Target, a DUF2479 domain-containing protein from Bacillaceae (possibly a single domain of it): MLEIQIQSTNVRYQDNEVSSINVQFQARDPEGTINLNGYIPLKAEEYAGNESLSSLTVLVRTKLIERLQIQPTSTVEA

Starting antibody Fv, heavy and light variable domains: VH: QVQLVQSGAEVKKPGSSVKVSCKASGYTFIYDYINWVRQAPGQGLEWMGRVIPYDGDTDYAEKFKKRVTITADKSTSTAYMELSSLRSEDTAVYYCARGLIPNPSRVYWGQGTLVTVSS VL: EIVLTQSPDFQSVTPKEKVTITCSANSAVRFIYWYQQKPDQSPKLWVHGNKNLASGVPSRFSGSGSGTDFTLTINSLEAEDAATYYCHHRGFRTPTFGGGTKVEIK

In silico complex, binder last:
């Protein structure tokens, strides 16, 4: 299991409301052979109610897994 | 494929406790939340709380905070909701639900567990 | 805590006619969700983020509103739409549900 560490969040505003959030993270395996860094963009709806480090870790893990999965080239999900 | 299978109906006396289980399958249990929601007969839905199985973090509605304990067992992919000091008004169907609301592709509900509290 | 008040509690509506369900919050909320529940079934997410239909939801449904006042509309009622509809809030504050609106075919 990759261990995910939330590094920071960058909040974008539009019309005095949160419009999107970039969540910076690092992911490492316990053996120390894999090291990933990056950010996951969240929509305001996804971020609302999920502002804790525990919640953000769940969101980042889920979205990272989705990006690593093989997708059919002609039937991308709606 | 994703399933949340809850324990069977229970009949309880006032003052006792009930513990309802919710076994998850078809996904990786620690990747999402488990929520608990109840519905009294002929009435609406009431959010009780949730657990994050990854680290055990919990959040409870104020109404239930003194009487509810929500837990998760990662080794069996099972969440539990225990409600103590039962009263007749606790008679309801209790649901577990997976998902980060508002992630609609990941929202799944258990079948519900009827808990009847009567003397 | 956010209190969601739904209106009406109950509607009996002729097929093909328009159904309007309202949800009013006691203070401003950013995102409202709608659930559909049929007898003896678990609730189903129907609308998320005020107006986005969940997968498989017919286009005759629409959600609208912002701030404190939100609406779920069925523009031409079908028999399979008979159900109870709940609005729901989740966000910064503790999640809550509205009291529900039961829709029946007249």
């Amino acid at each position: 299991m990759l261990e995910i560490q939330i590094q920071s969040t960058n909040v974008r505003y539009q019309d005095n409301e949160v419009s999107s959030i970039n969540v910076q993270f690092q992911a490492r395996d316990p053996e120390g052979t894999i090291n990933l860094n990056g950010y996951i963009p969240l929509k305001a709806e996804e971020y609302a109610g999920n502002e804790s480090l525990s919640s953000l870790t769940v969101l980042v893990r889920t979205k990272l897994i989705e990006r690593l999965q093989i997708q059919p080239t002609s039937t991308v999900e709606a | 494929q994703v399933q949340l299978v809850q324990s069977g109906a229970e009949v309880k006396k006032p003052g006792s406790s009930v513990k309802v289980s919710c076994k998850a399958s078809g996904y990786t249990f620690i990747y999402d939340y488990i929520n608990w929601v109840r519905q009294a007969p002929g009435q609406g839905l009431e959010w009780m709380g949730r657990v994050i199985p990854y680290d055990g973090d919990t959040d409870y509605a104020e109404k239930f905070k003194k009487r509810v304990t929500i837990t998760a067992d990662k080794s069996t992919s099972t969440a539990y909701m225990e409600l103590s000091s039962l009263r007749s008004e606790d008679t309801a169907v209790y649901y577990c639900a997976r998902g980060l609301i508002p992630n609609p592709s990941r929202v799944y509900w258990g079948q519900g567990t009827l808990v009847t509290v009567s003397s | 805590e956010i209190v969601l008040t739904q209106s009406p509690d109950f509607q009996s509506v002729t097929p093909k006619e328009k159904v309007t369900i309202t949800c009013s919050a006691n203070s401003a909320v950013r995102f409202i969700y709608w659930y559909q529940q049929k007898p003896d079934q678990s609730p189903k997410l129907w609308v998320h983020g005020n107006k986005n239909l969940a997968s498989g939801v017919p286009s005759r449904f629409s959600g609208s509103g912002s701030g404190t006042d939100f609406t779920l509309t069925i523009n031409s009622l079908e028999a399979e739409d008979a159900a109870t509809y709940y609005c729901h809030h989740r966000g910064f504050r503790t999640p809550t549900f509205g009291g529900g609106t039961k829709v029946e075919i007249k």

The site lay mainly on two helical stretches of the target, Ala44–Tyr47 and Ser54–Glu66, and the loop between them. The heavy chain covered the longer stretch, while the light chain met the shorter one and reached the strand residues Glu17 and Val18. Both chains touched the loop.

All structures and effects described here came from computational prediction of the interface, not from measurement. Each round mutated the best design so far, called the template. Residues are numbered sequentially along each chain, without an antibody numbering scheme.

## Round 1: heavy Y33L, light F31R

Heavy Tyr33 hydrogen-bonded to the target's Asn50 and Ser55 and rested against Ser55 and Val58. Light Phe31 lay on target Ala44, Glu45 and Ala48. Given heavy Y33L and light F31R, the variant was expected to fall far short of the template in binding, and it was dropped.

It could not be placed reliably on the target. Leucine lacks tyrosine's hydroxyl, and arginine is probably a poor partner for two alanines, but either mutation could have caused the loss.

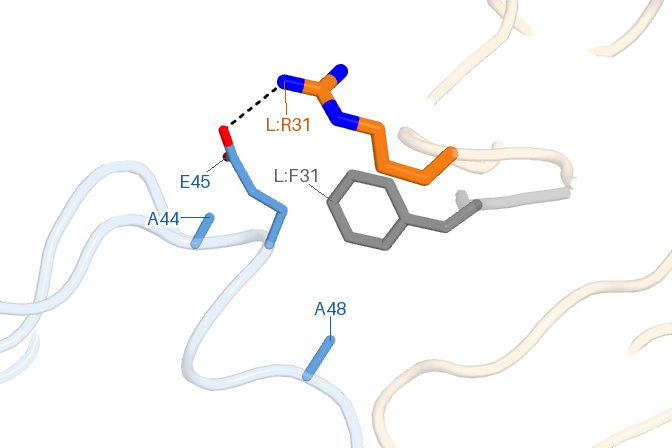
Light F31R beside target Ala44, Glu45 and Ala48, with the old side chain in gray, the new one in orange and target residues in blue. Throughout, dashed lines are the polar contacts of just the one model drawn; some don't hold up in repeat predictions, and the text doesn't count them.

## Round 2: heavy Y33T, light R90T

Heavy Tyr33 and light Arg90 both hydrogen-bonded to target Asn50, and Arg90 also bonded to the backbone of target Gly49. Heavy Y33T with light R90T was predicted to make the antibody bind worse, so the template stayed.

The variant's position on the target was again uncertain. Threonine has a hydroxyl but is probably too short to reach the loop from either position. The two effects could not be separated.

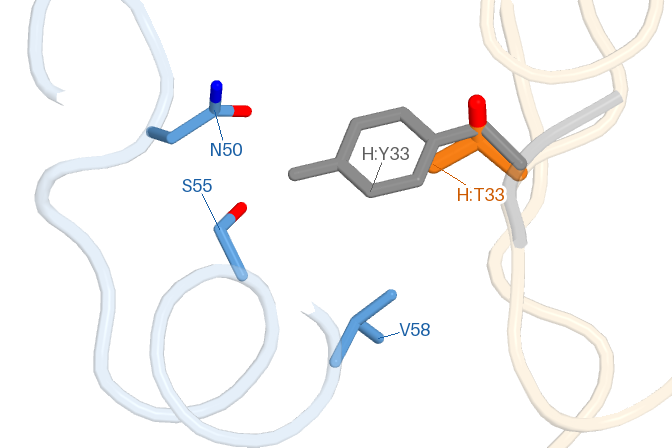
Heavy Y33T, overlaid on the template's pose, with target Asn50, Ser55 and Val58.

## Round 3: heavy I30L, light F31H

Heavy Ile30 touched target Met1, and light Phe31 covered target Ala44, Glu45 and Ala48. For heavy I30L with light F31H, predicted binding was sharply down, and neither mutation was kept.

No dependable pose emerged. I30L is conservative, and both variants that replaced Phe31 with a more polar residue fared very poorly. This suggested a need for a nonpolar ring there, although Phe31 was never changed alone.

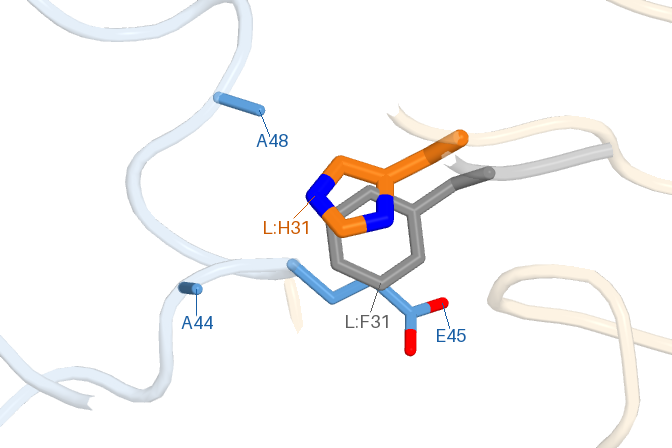
Light F31H with target Ala44, Glu45 and Ala48.

## Round 4: heavy G99Q

Heavy Gly99, in CDR-H3, had no stable contact with the target. Owing to G99Q, the modelled complex strengthened, and the variant became the template.

Gln99 made no stable contact either, but the surrounding interface changed. Heavy Tyr31 gained packing on target Val58, and heavy Tyr33 gained packing on target Asn50 and a hydrogen bond to the Gly49 backbone. Heavy Ile30 left target Met1, and heavy Arg106 lost target Thr62 and its salt bridge to Glu66. The benefit was presumably indirect, perhaps because replacing a flexible glycine restrained the loop.

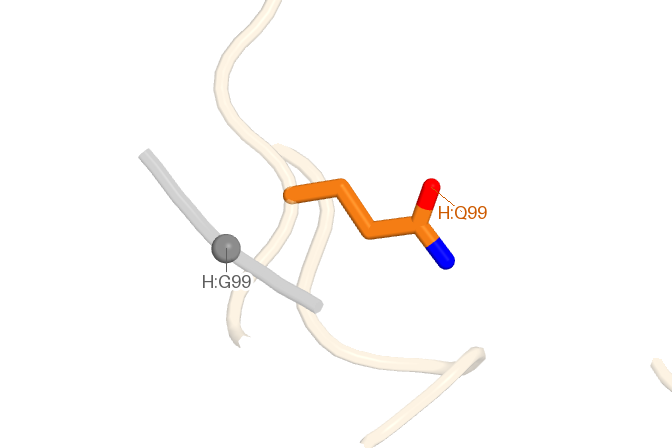
Heavy G99Q, with no target residue near enough to be drawn.

## Round 5: light G91A

Light Gly91, in CDR-L3, only grazed target Ala48, Gly49 and Glu51. With G91A, the variant was expected to bind about as well as the template, and it was not adopted.

Ala91 formed no lasting contact, and heavy Tyr33 lost its hydrogen bond to target Ser55. The added methyl group was apparently tolerated but found nothing useful to touch.

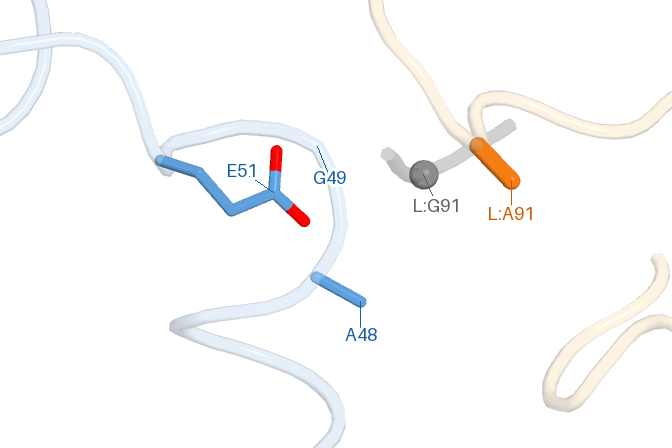
Light G91A with target Ala48, Gly49 and Glu51.

## Round 6: light H48N

Light His48, a framework residue, hydrogen-bonded to target Glu45. H48N made the antibody a poorer binder in the prediction and was discarded.

Asn48 did not hold that contact. Glu45 also lost its packing against light Tyr33 and its hydrogen bond to the light Gly49 backbone. Asparagine can donate hydrogen bonds, but its shorter reach probably left the glutamate poorly positioned for these other partners.

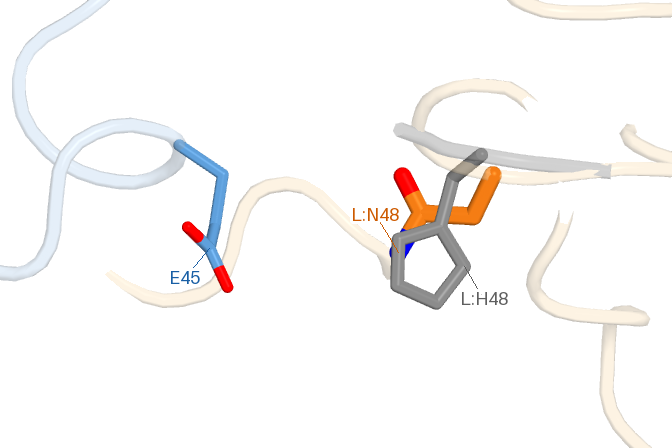
Light H48N with target Glu45.

## Round 7: light R30Q

Light Arg30, in CDR-L1, formed a salt bridge with target Glu17 and a hydrogen bond to the Val18 backbone. The prediction for R30Q was that binding went up, and the mutation was carried forward.

Gln30 kept the backbone bond and packed against both Glu17 and Val18, while light Phe92 gained contact with target Val18 and Ala48. Exposed salt bridges often contribute little, and the smaller, neutral side chain may have allowed a closer fit.

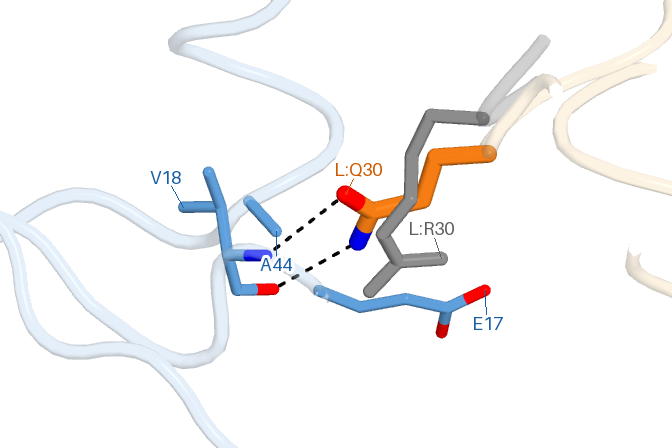
Light R30Q with target Glu17, Val18 and Ala44.

## Round 8: heavy D32R/R106L

Heavy Asp32 only brushed target Val58, and heavy Arg106 by now formed a salt bridge with target Glu77. Owing to D32R/R106L, the predicted complex weakened greatly, and the template was retained.

The antibody shifted on the target. Arg32 lay marginally against target Thr62 and Ala78, and Leu106 had no stable partner. Heavy Tyr33 lost its hydrogen bonds to target Gly49 and Asn50, which heavy Arg50 and Gln99 took over, and heavy Tyr31 left target Val58. A long, oppositely charged residue between the two tyrosines may have disturbed them, though this pair could not establish that.

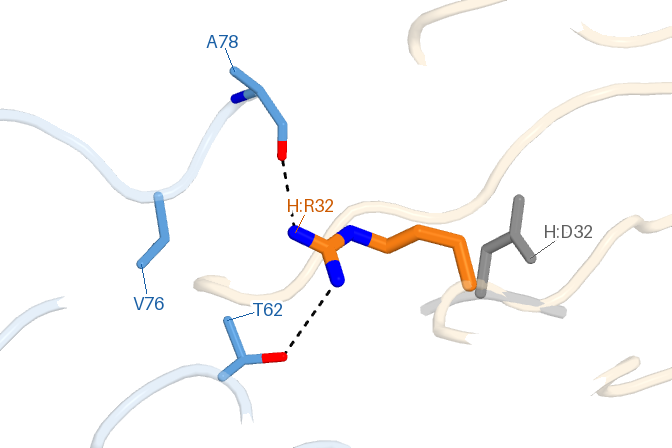
Heavy D32R with target Thr62, Val76 and Ala78.

## Round 9: heavy Y31F/R106N

Heavy Tyr31 packed against target Val58 and Arg61, and heavy Arg106 paired with target Glu77. Given Y31F/R106N, the variant was expected to roughly equal the template, which remained in place.

Phe31 preserved the packing, whereas Asn106 scarcely reached Glu77. Unless the effects cancelled, neither the hydroxyl nor the salt bridge mattered much. Loss of that bridge was therefore an unlikely sole explanation for round 8.

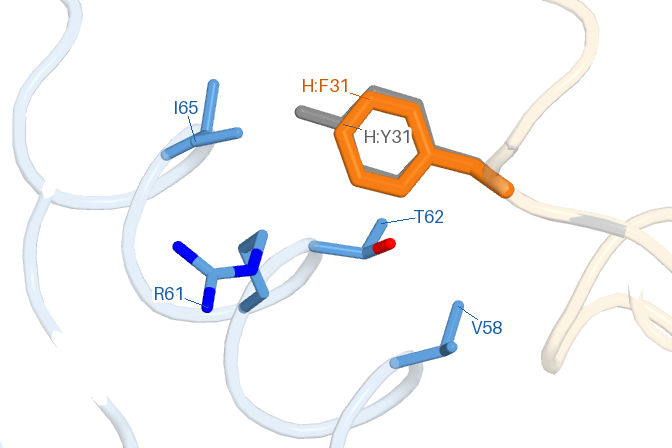
Heavy Y31F with target Val58, Arg61, Thr62 and Ile65.

## Round 10: heavy Y54F/P102T

Heavy Tyr54 lay against target Val58 and Arg61 and hydrogen-bonded to the latter. Heavy Pro102 contacted target Glu46 and Leu59. Y54F/P102T was predicted to make the antibody bind better, and both mutations entered the template.

Phe54 gave up the hydrogen bond but kept the packing and added target Met1, while Thr102 sat against target Thr62. Heavy Ile52 gained target Val58, and heavy Ile101 gained packing on Ser55 and a backbone hydrogen bond to Asn50. Light Arg90 lost contacts with target Gly49 and Asn50. A more hydrophobic ring and a loop freed from proline could each have improved the fit, so neither could be credited alone.

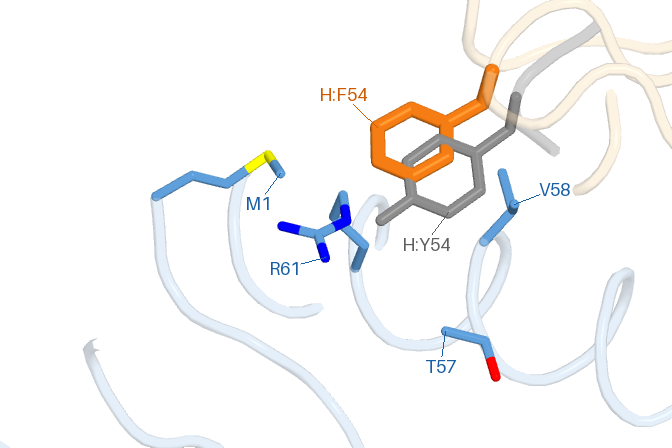
Heavy Y54F with target Met1, Thr57, Val58 and Arg61.

## Round 11: light S55D/G91L

Light Ser55 had no persistent target contact, and light Gly91 skimmed target Ala48, Gly49 and Glu51. For S55D/G91L, computed binding was down, and the pair was rejected.

Asp55 remained out of contact, and Leu91 only grazed Glu51. Light Arg90 lost a hydrogen bond to the target's Ala48 backbone, and light Phe92 left target Val18 and Tyr47. Since alanine had been tolerated at position 91, leucine's bulk may have displaced its neighbours. Extra negative charge facing an acidic target could also have contributed.

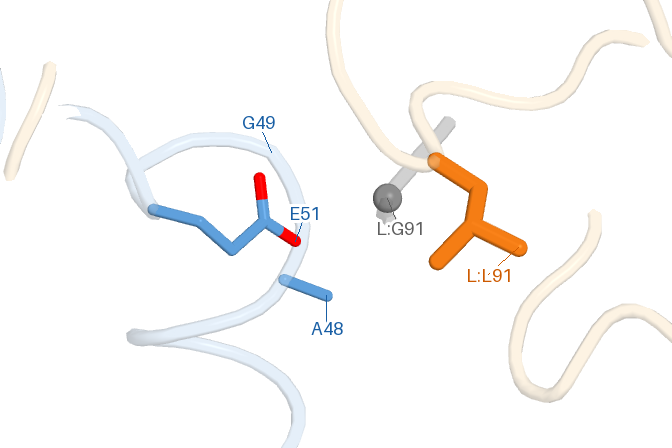
Light G91L with target Ala48, Gly49 and Glu51.

## Round 12: heavy S105A

Heavy Ser105, in CDR-H3, did not consistently touch the target. With S105A, the modelled complex held about as firmly as before, and the template was unchanged.

Ala105 was likewise out of contact, suggesting that the serine hydroxyl played little part in binding.

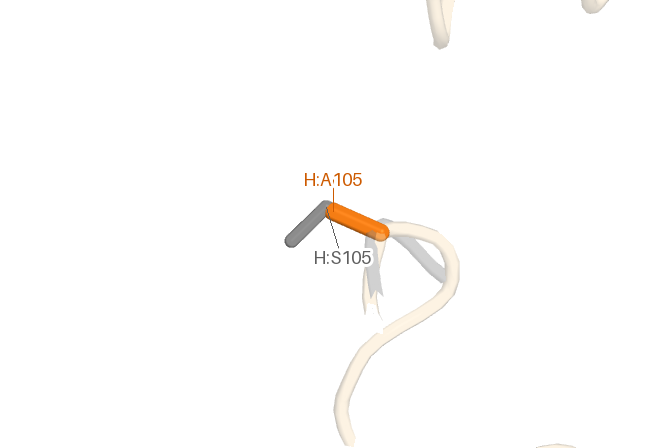
Heavy S105A, with no target residue within drawing range.

## Round 13: heavy L100S

Heavy Leu100 had touched target Val58 and Leu59 in the starting design but had no stable contact in the template. Given L100S, the variant was expected to match the template in binding, and it was not taken forward.

Ser100 also stayed clear of the target. Heavy Ile101 now covered that hydrophobic patch, which probably made the leucine dispensable.

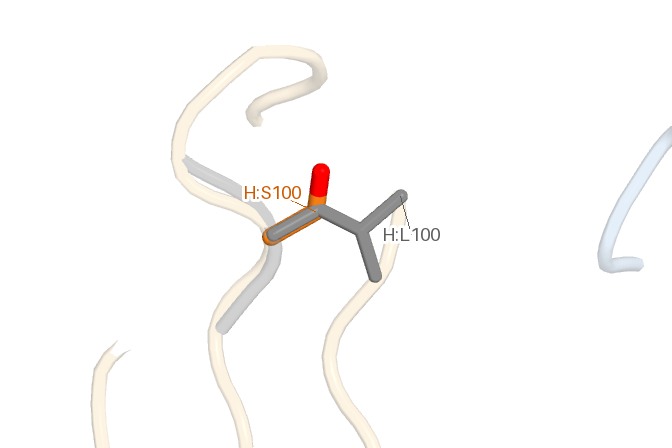
Heavy L100S, with no target residue close enough to appear.

## Round 14: light P95S

Light Pro95, in CDR-L3, had no regular partner on the target. P95S made no clear difference to predicted binding, so proline was retained.

Ser95 gained no contact, but light Phe92 left target Val18, Tyr47 and Ala48 and, along with light Arg93, met target Ser52. The loop seemed to exchange one set of contacts for another of similar value.

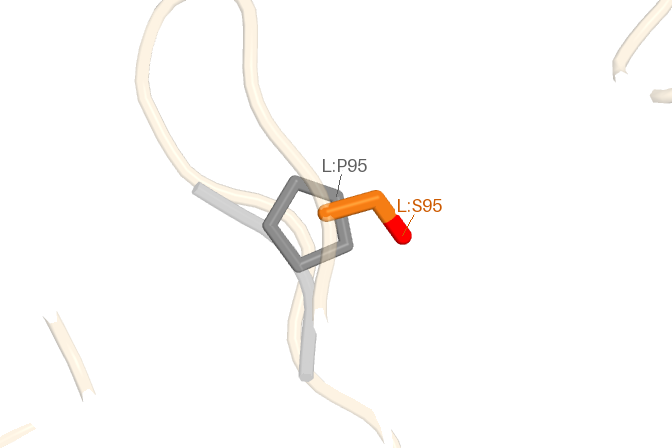
Light P95S, with no target residue near enough to show.

## Round 15: heavy D57G, light G49D

Heavy Asp57 rested on target Ser54, and the backbone of light Gly49 hydrogen-bonded to target Glu45. For heavy D57G with light G49D, predicted binding fell, and the template stood.

Gly57 made no stable contact, and Asp49 sat against Glu45 without the backbone bond, bringing like charges together. Heavy Tyr31 lost target Val58, and heavy Ile52 lost Ser54 and Ser55, although heavy Arg50 gained a bond to the target's Gly49 backbone. Charge repulsion was a plausible cause, but removing Asp57 may also have mattered.

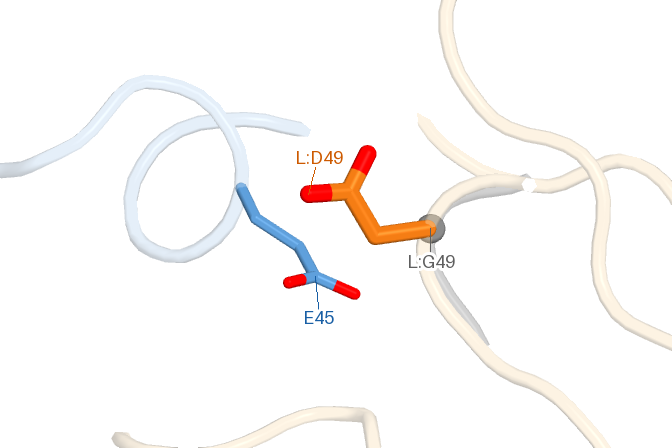
Light G49D with target Glu45.

## Final design and target preferences

The best design carried heavy Y54F/G99Q/P102T and light R30Q. Its interface was modelled with confidence, and it was predicted to bind far better than the starting antibody.

Final sequences: VH: QVQLVQSGAEVKKPGSSVKVSCKASGYTFIYDYINWVRQAPGQGLEWMGRVIPFDGDTDYAEKFKKRVTITADKSTSTAYMELSSLRSEDTAVYYCARQLITNPSRVYWGQGTLVTVSS VL: EIVLTQSPDFQSVTPKEKVTITCSANSAVQFIYWYQQKPDQSPKLWVHGNKNLASGVPSRFSGSGSGTDFTLTINSLEAEDAATYYCHHRGFRTPTFGGGTKVEIK

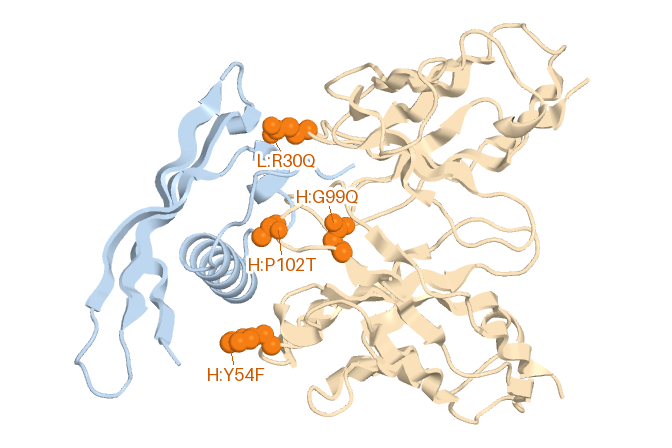
The final complex, with the target in pale blue, the binder in pale orange and side chains that differ from the start as orange spheres.

Along the target's Ser54–Ile65 stretch, the predictions favored hydrophobic packing centred on Val58, with aromatic rings at heavy 31 and 54 and isoleucines at heavy 52 and 101. Threonine at heavy 102 met target Thr62, and heavy Tyr33 supplied hydrogen bonds to target Gly49, Asn50 and Ser55. Glutamine at heavy 99 appeared to help indirectly.

On the light-chain side, they favored hydrogen-bond donors around target Glu45, namely Tyr33, His48 and the Gly49 backbone. Light Phe31 and Phe92 covered the surface around target Ala48, light Arg90 bonded to that residue's backbone, and neutral glutamine at light 30 suited target Glu17 and Val18 better than arginine did. Heavy 100, heavy 105 and light 95 tolerated the substitutions tried.

The predictions argued against shortening light His48 to asparagine. Less certainly, because these mutations came in pairs, they disfavored replacing heavy Tyr33 or light Phe31, adding arginine at heavy 32 or a bulky residue at light 91, and placing an acidic side chain beside target Glu45.